Biochemist: The target is a bacterial GIY-YIG nuclease family protein: MRRDRRSLIREFKETPRPAGVYRVHNTKNDRSLVGSSANLPGILNRHRFALENGSHLDKQLQADWNRHGAKAFEFEVLDELDLHDDPGFDPTDDLGVLRRMWTEKLVASGARLYKESFRGL

The starting nanobody, numbered sequentially, is: QVQLQESGGGLVQAGGSLRLSCAASGSIGRVLSTDWDRQAPGKQRELVATIFGNGRTLYADSVKGRFTISRDNAKNTVYLQMNSLKPEDTAVYYCNAEVYYRGVGTEDYWGQGTQVTVSS

Folding the sequences together gives this model.
Amino acid sequence: MRRDRRSLIREFKETPRPAGVYRVHNTKNDRSLVGSSANLPGILNRHRFALENGSHLDKQLQADWNRHGAKAFEFEVLDELDLHDDPGFDPTDDLGVLRRMWTEKLVASGARLYKESFRGL
Amino acid sequence: QVQLQESGGGLVQAGGSLRLSCAASGSIGRVLSTDWDRQAPGKQRELVATIFGNGRTLYADSVKGRFTISRDNAKNTVYLQMNSLKPEDTAVYYCNAEVYYRGVGTEDYWGQGTQVTVSS
Repeated sequence: MRRDRRSLIREFKETPRPAGVYRVHNTKNDRSLVGSSANLPGILNRHRFALENGSHLDKQLQADWNRHGAKAFEFEVLDELDLHDDPGFDPTDDLGVLRRMWTEKLVASGARLYKESFRGL
Repeated sequence: QVQLQESGGGLVQAGGSLRLSCAASGSIGRVLSTDWDRQAPGKQRELVATIFGNGRTLYADSVKGRFTISRDNAKNTVYLQMNSLKPEDTAVYYCNAEVYYRGVGTEDYWGQGTQVTVSS
């Protein structure tokens, strides 16, 4: 069974990039960097690149990366913002709301977060 | 507009179980999270458990392994199953939902609270 090429092209063009909330999780000390992005794959790649090159803005996260190595860290999506019912909508404010909510709930549950998780909150 | 109705509280002996319910009705936007909070006399309200719109859950350390938050979408109801109850769990339990309405922003809704009393 084979999908039609035009259907696959149309589906690709109509699919927005995943937007939402992510974390970079240090499994050695159970501490996380939490953020949001309109391009979840892109931001996670940029965090990995910065950590691999020693240039991450969160100095404690960088130090923990250097100490424990890449295998200690998990990069994951926590939540996705659903924008498919209005593809012209600017998600910036909604992403801010979602990030604030996740950050607050995580802290209230006792989670430890890296300092850059709070930047702009 | 959303209304939240809690039920299921009561008096129970230590080691016992209760199941709290939070039923939602009204014009429900996108539910970002539903929480159970609790407040004991003379203490600040504290988060007990959260279930997010995507089904992920969080628990306060003090209840982890004993309490389970869950959701039945067909009934628009969130549950808190509380097992192995301790006198320290005595509090008023509140249901809170944070709901997003596109073009408006978020609104917080609270139930009236339900008393849980755990005796020795």

Structural biologist: All structures and binding changes here are computed, not measured.

Biochemist: Binder R30 hydrogen-bonds to target E80's backbone, D35 and E98 form salt bridges with target K105 and R100, and R102 grazes target F89. Is R30E/D35Y/E98D/R102S likely to gain or lose affinity?

Structural biologist: Likely to lose a lot. No reliable pose emerges. Removing D35's charge may contribute, but four swaps share the blame.

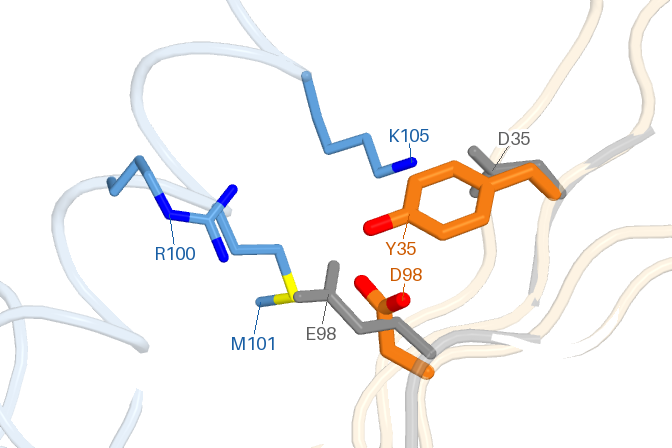
D35Y/E98D overlaid on the earlier pose near target R100, M101 and K105, with old side chains gray, new ones orange and target residues blue. Dashes in these pictures mark polar contacts in a single prediction; the discussion ignores those that don't recur across predictions.

Biochemist: Binder F52 rests against target M101, W102 and K105, and N54 hydrogen-bonds to target L78's backbone. Is R30S/F52L/N54K stronger or weaker than the starting design?

Structural biologist: Much weaker, by prediction, with no dependable placement. Leucine may cover that helical patch less well than a flat ring.

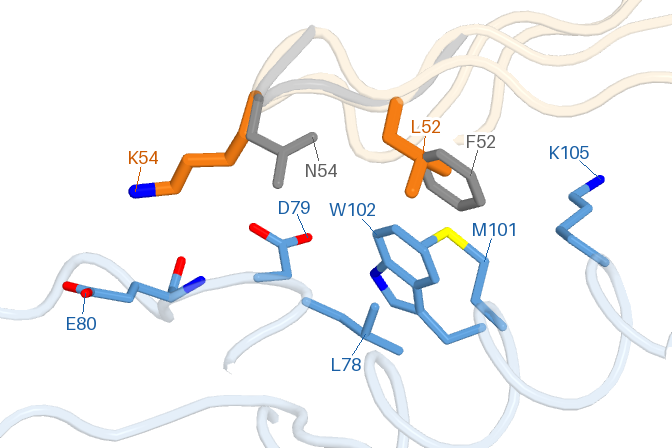
F52L/N54K overlaid on the earlier pose near target L78, M101, W102 and K105.

Biochemist: Binder Y100 touches and hydrogen-bonds to target D94. Does R30Y/F52W/Y100H raise binding?

Structural biologist: It doesn't; predicted binding falls sharply and the pose is uncertain. Tryptophan may be too bulky at 52, though R30 is also gone again.

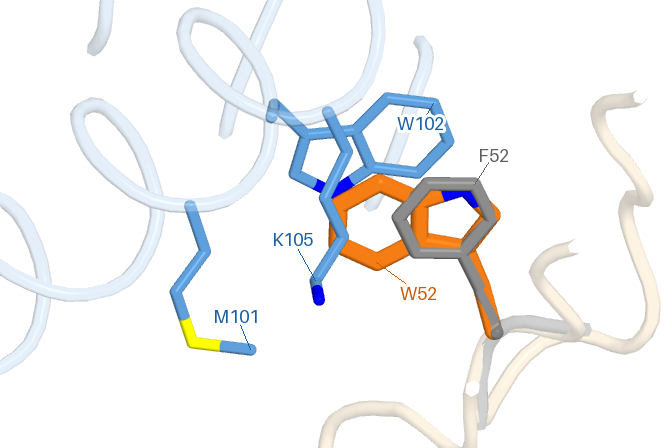
F52W beside target M101, W102 and K105.

Biochemist: Binder R56 hydrogen-bonds to the backbone of target V77 and L78 and lies against L78 and W102. Does F52T/N54G/R56G/R102S raise, lower or preserve binding?

Structural biologist: Lowers it greatly in the model, leaving no convincing pose. Shrinking three CDR2 side chains probably strips away too much contact surface.

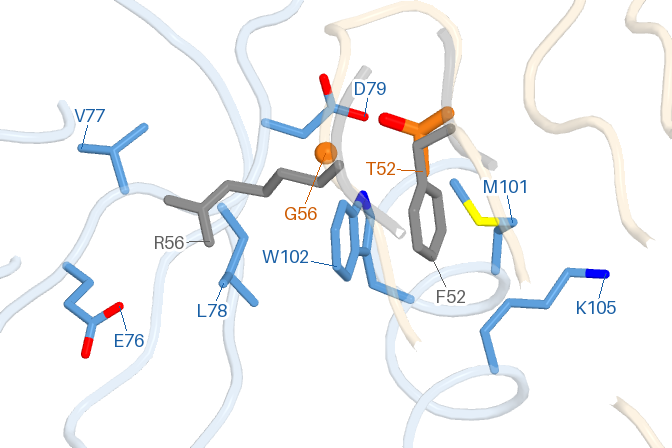
F52T/R56G near target V77, L78, M101, W102 and K105.

Biochemist: Binder G53 has no stable contact, Y100 meets target D94, and T106 brushes target V97 and R100. With G53S/Y100L/T106S, is binding tightened or loosened?

Structural biologist: Tightened greatly, the prediction says, so this becomes the current lead. L100 gives up the hydrogen bond but touches target D94 and V97, S106 hydrogen-bonds to target R100, and S53 grazes target D79. Binder L32 also gains target L98, and G103's backbone bonds to D94. Leucine may let CDR3 settle closer to the helix, though no swap is tested alone.

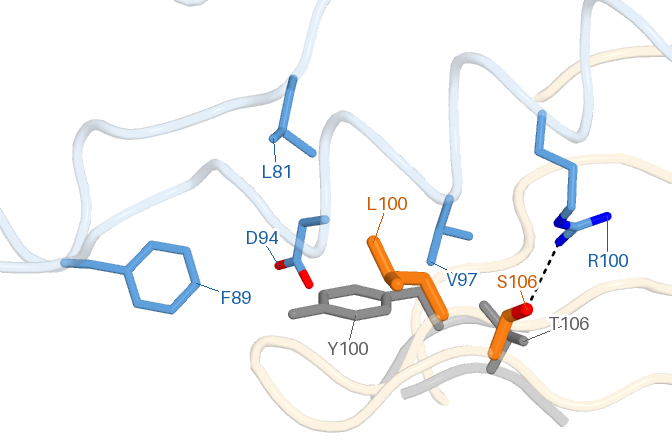
Y100L/T106S near target D94, V97 and R100.

Biochemist: In the current lead, binder S33 and E98 touch target M101. E98 still pairs with target R100, and R56 adds a salt bridge with target E76. Is S33A/R56I/E98V likely to gain or lose affinity?

Structural biologist: Likely to gain, and it takes over as lead. A33 touches target M101 and K105, V98 keeps M101, and I56 keeps only W102. Both salt bridges disappear, as do R56's backbone bonds and S106's hydrogen bond. Nonpolar side chains plausibly suit the methionine and tryptophan, while exposed salt bridges often contribute little.

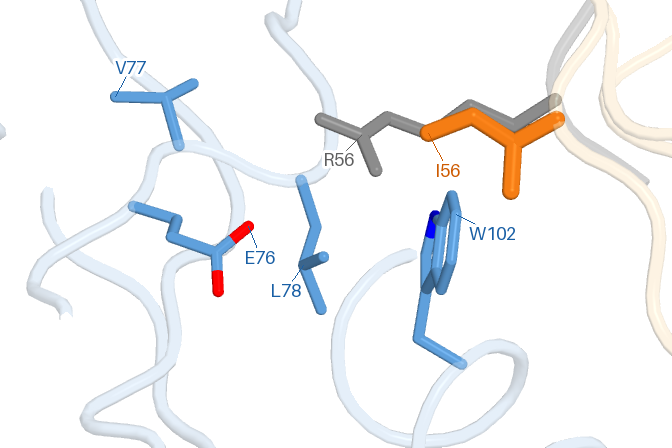
R56I near target E76, V77, L78 and W102.

Biochemist: Binder N54 bonds to target L78's backbone, Y59 skims target S109, and V98 sits on target M101. Is N54Y/Y59V/V98W stronger or weaker than the current lead?

Structural biologist: Predicted to be far weaker. Y54 trades its hydrogen bond for contact with target D79, V59 loses touch, and W98 extends to target K105. Binder S53 and I56 gain contacts, while R102 loses target H84. The larger rings may crowd the interface.

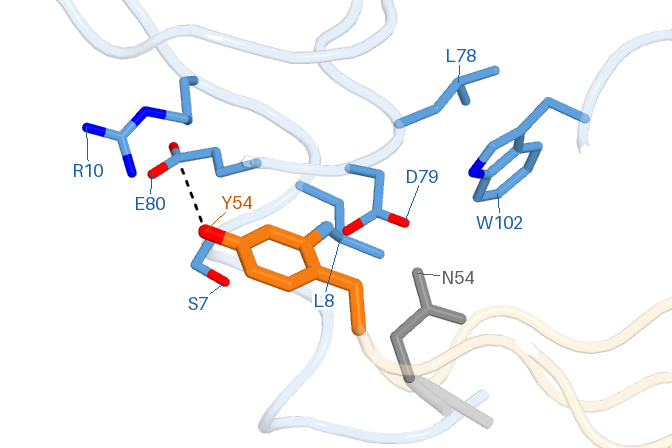
N54Y near target L78, D79 and E80.

Biochemist: Binder L100 lies on target D94 and V97, and G103's backbone bonds to D94. Does N54T/V98I/L100F/G103M raise binding?

Structural biologist: No, modelled binding drops steeply. T54 keeps the backbone bond, I98 adds target K105, F100 adds target L81, and M103 reaches target F89 but loses the D94 bond. More contacts need not mean a better fit; replacing glycine may strain the loop.

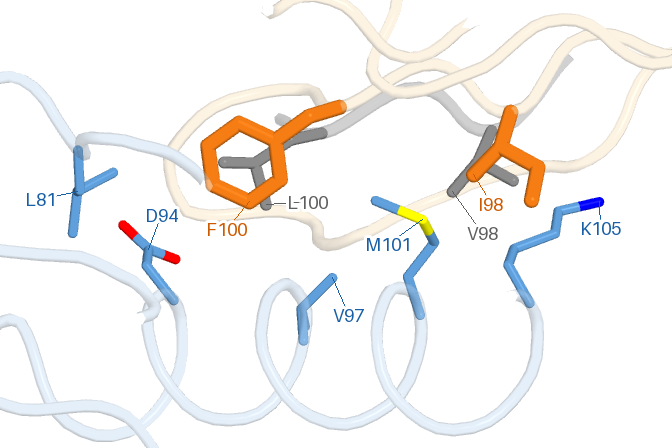
L100F/V98I near target L81, D94, V97, M101 and K105.

Biochemist: Binder I28, V31 and E107 make no lasting contact, and V104 just brushes target D94. Does I28G/V31I/V104S/E107A raise, lower or preserve binding?

Structural biologist: Raises it in the prediction, making this the current lead. S104 still only brushes D94 and the others stay out of contact, so the contacts don't explain the gain.

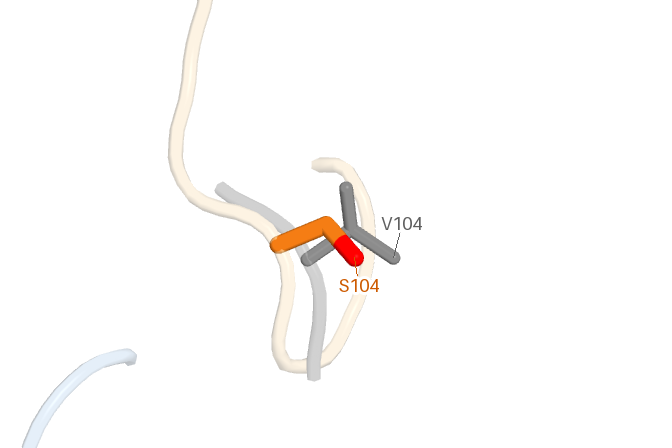
V104S, with no target residue close enough to draw.

Biochemist: Binder F52 and I56 share target W102. R102 now pairs with target D86 and lies on F89, while S106 touches target V97. With F52W/I56P/R102E/S106D, is binding tightened or loosened?

Structural biologist: Greatly loosened, judging by the model, which cannot place it reliably. Two new acids may be repelled near target D86 and D94, and proline may distort CDR2.

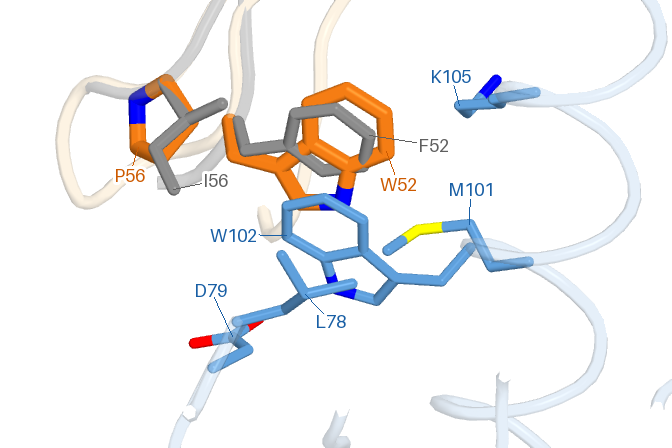
F52W/I56P overlaid on the earlier pose near target M101, W102 and K105.

Biochemist: Binder T50 touches target K105, Y101 and S104 skim target D94, and R102 pairs with D86. Is T50S/Y101Q/R102K/S104D likely to gain or lose affinity?

Structural biologist: Likely to lose. S50 only grazes K105, Q101 loses contact, and D104 still skims D94. K102 keeps target F89 but drops the salt bridge, suggesting that positive charge alone cannot replace arginine's reach and shape.

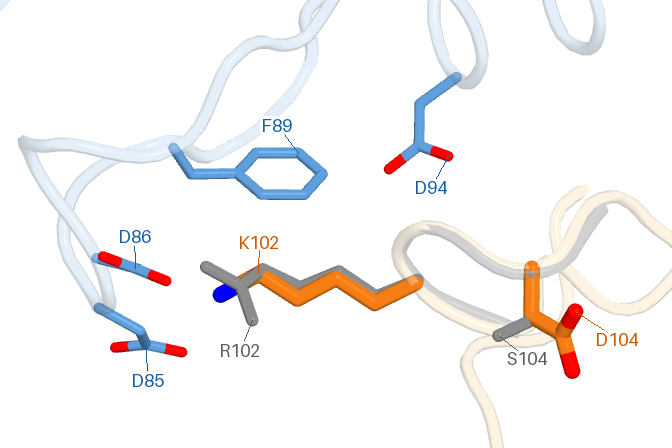
R102K/S104D near target D86, F89 and D94.

Biochemist: Binder L32 contacts target L98 and M101, F52 also covers M101, and R102 and S106 meet target D86 and V97. Is L32I/F52I/R102V/S106M stronger or weaker?

Structural biologist: Far weaker by computation, without a credible pose. All four replacements are hydrophobic, so shape and the lost salt bridge probably matter more than greasiness.

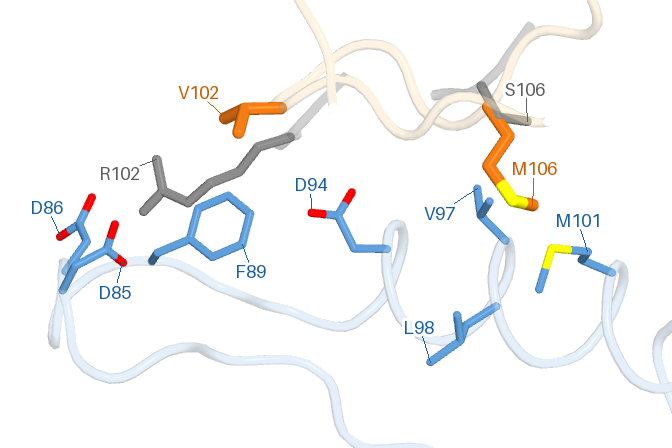
R102V/S106M overlaid on the earlier pose near target D86, F89 and V97.

Biochemist: Binder A33 sits against target M101 and K105, D35 pairs with that lysine, and G105 grazes target V97. Does A33T/D35H/G105R raise binding?

Structural biologist: It doesn't; expected binding falls heavily and no pose is trustworthy. Histidine removes the lysine's acidic partner, and the other swaps may add bulk where space is short.

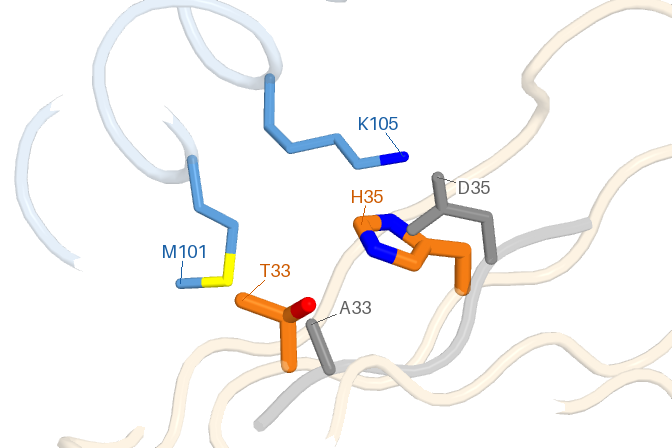
A33T/D35H beside target M101 and K105.

Biochemist: Binder T50, N54, R102 and S106 contact target K105, L78, D86 and V97 respectively. Does T50Q/N54K/R102K/S106E raise, lower or preserve binding?

Structural biologist: Lowers it markedly in the model, with the placement unresolved. Longer side chains at 50, 54 and 106 may not fit, and the arginine is gone again.

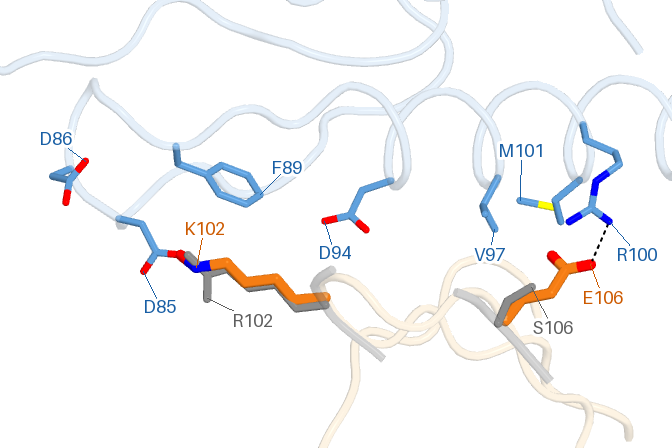
R102K/S106E near target D86, F89, D94 and V97.

Biochemist: Binder T50 touches target K105, while R102, S104 and S106 lie by target D86, D94 and V97. With T50S/R102P/S104E/S106D, is binding tightened or loosened?

Structural biologist: Much looser, as predicted, and the nanobody shifts. P102 and E104 lose contact, S50 grazes target R5, D106 pairs with target K13, and binder L58 leaves target S109. A more acidic CDR3 may be drawn toward the target's basic N-terminal region.

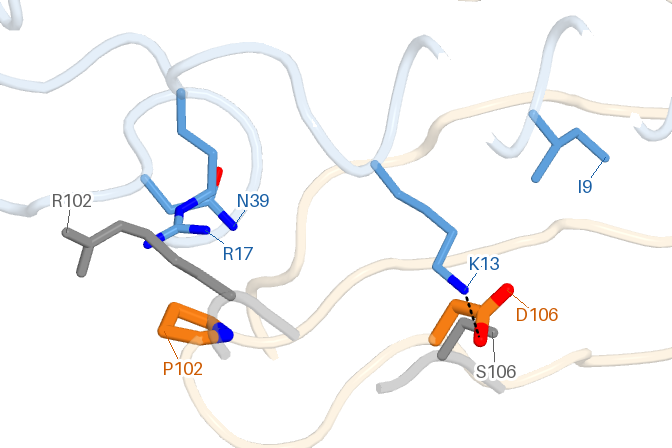
R102P/S106D near target I9, K13 and R17, with the old binder overlaid on the new pose.

Biochemist: Binder D35, F52 and L58 all meet target K105, and L58 also touches target L106 and S109. Is D35Y/F52M/L58E likely to gain or lose affinity?

Structural biologist: Likely to lose heavily, with no clear pose. Three of the lysine's partners change, and glutamate probably suits L106's nonpolar surface poorly.

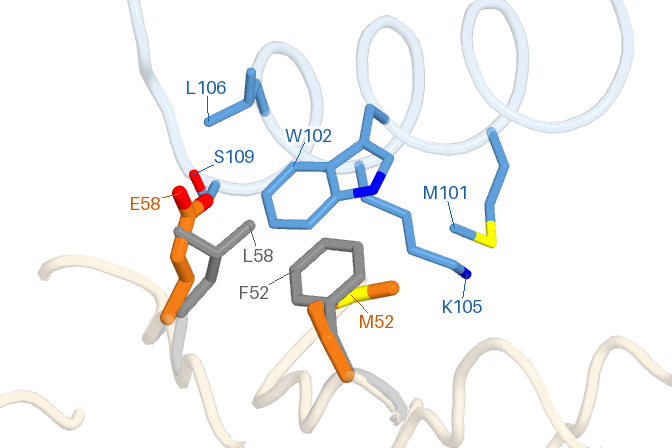
F52M/L58E overlaid on the earlier pose near target M101, W102, K105, L106 and S109.

Biochemist: Which design comes out best overall?

Structural biologist: The one combining G53S/Y100L/T106S, S33A/R56I/E98V and I28G/V31I/V104S/E107A. It has a confidently modelled interface and is predicted to bind far better than the start.

Its sequence is: QVQLQESGGGLVQAGGSLRLSCAASGSGGRILATDWDRQAPGKQRELVATIFSNGITLYADSVKGRFTISRDNAKNTVYLQMNSLKPEDTAVYYCNAVVLYRGSGSADYWGQGTQVTVSS

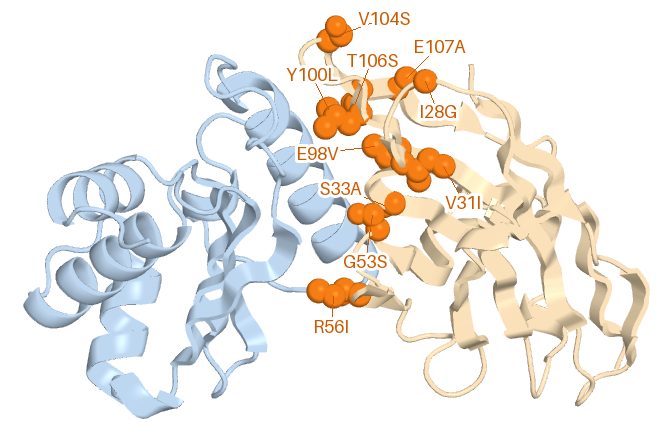
The final complex, with the target pale blue, the binder pale orange and side chains that differ from the start as orange spheres.

Biochemist: What does this target want from a binder?

Structural biologist: The predictions favor closely fitted, mostly nonpolar side chains along the target helix from D94 to S109. Binder L32, A33, V98 and L100 cover target V97, L98 and M101, while F52, I56, L58 and framework L47 continue across W102 to S109. Polar anchors surround them: binder D35 with target K105, R102 with D86, N54 with L78's backbone, and G103's backbone with D94.

They disfavor extra bulk at binder 98 and 103 and added acids in CDR3. Every variant replacing F52 or D35 loses a reliable pose, and every one replacing R102 fares worse. Since swaps always come in groups, each single-position preference remains an inference.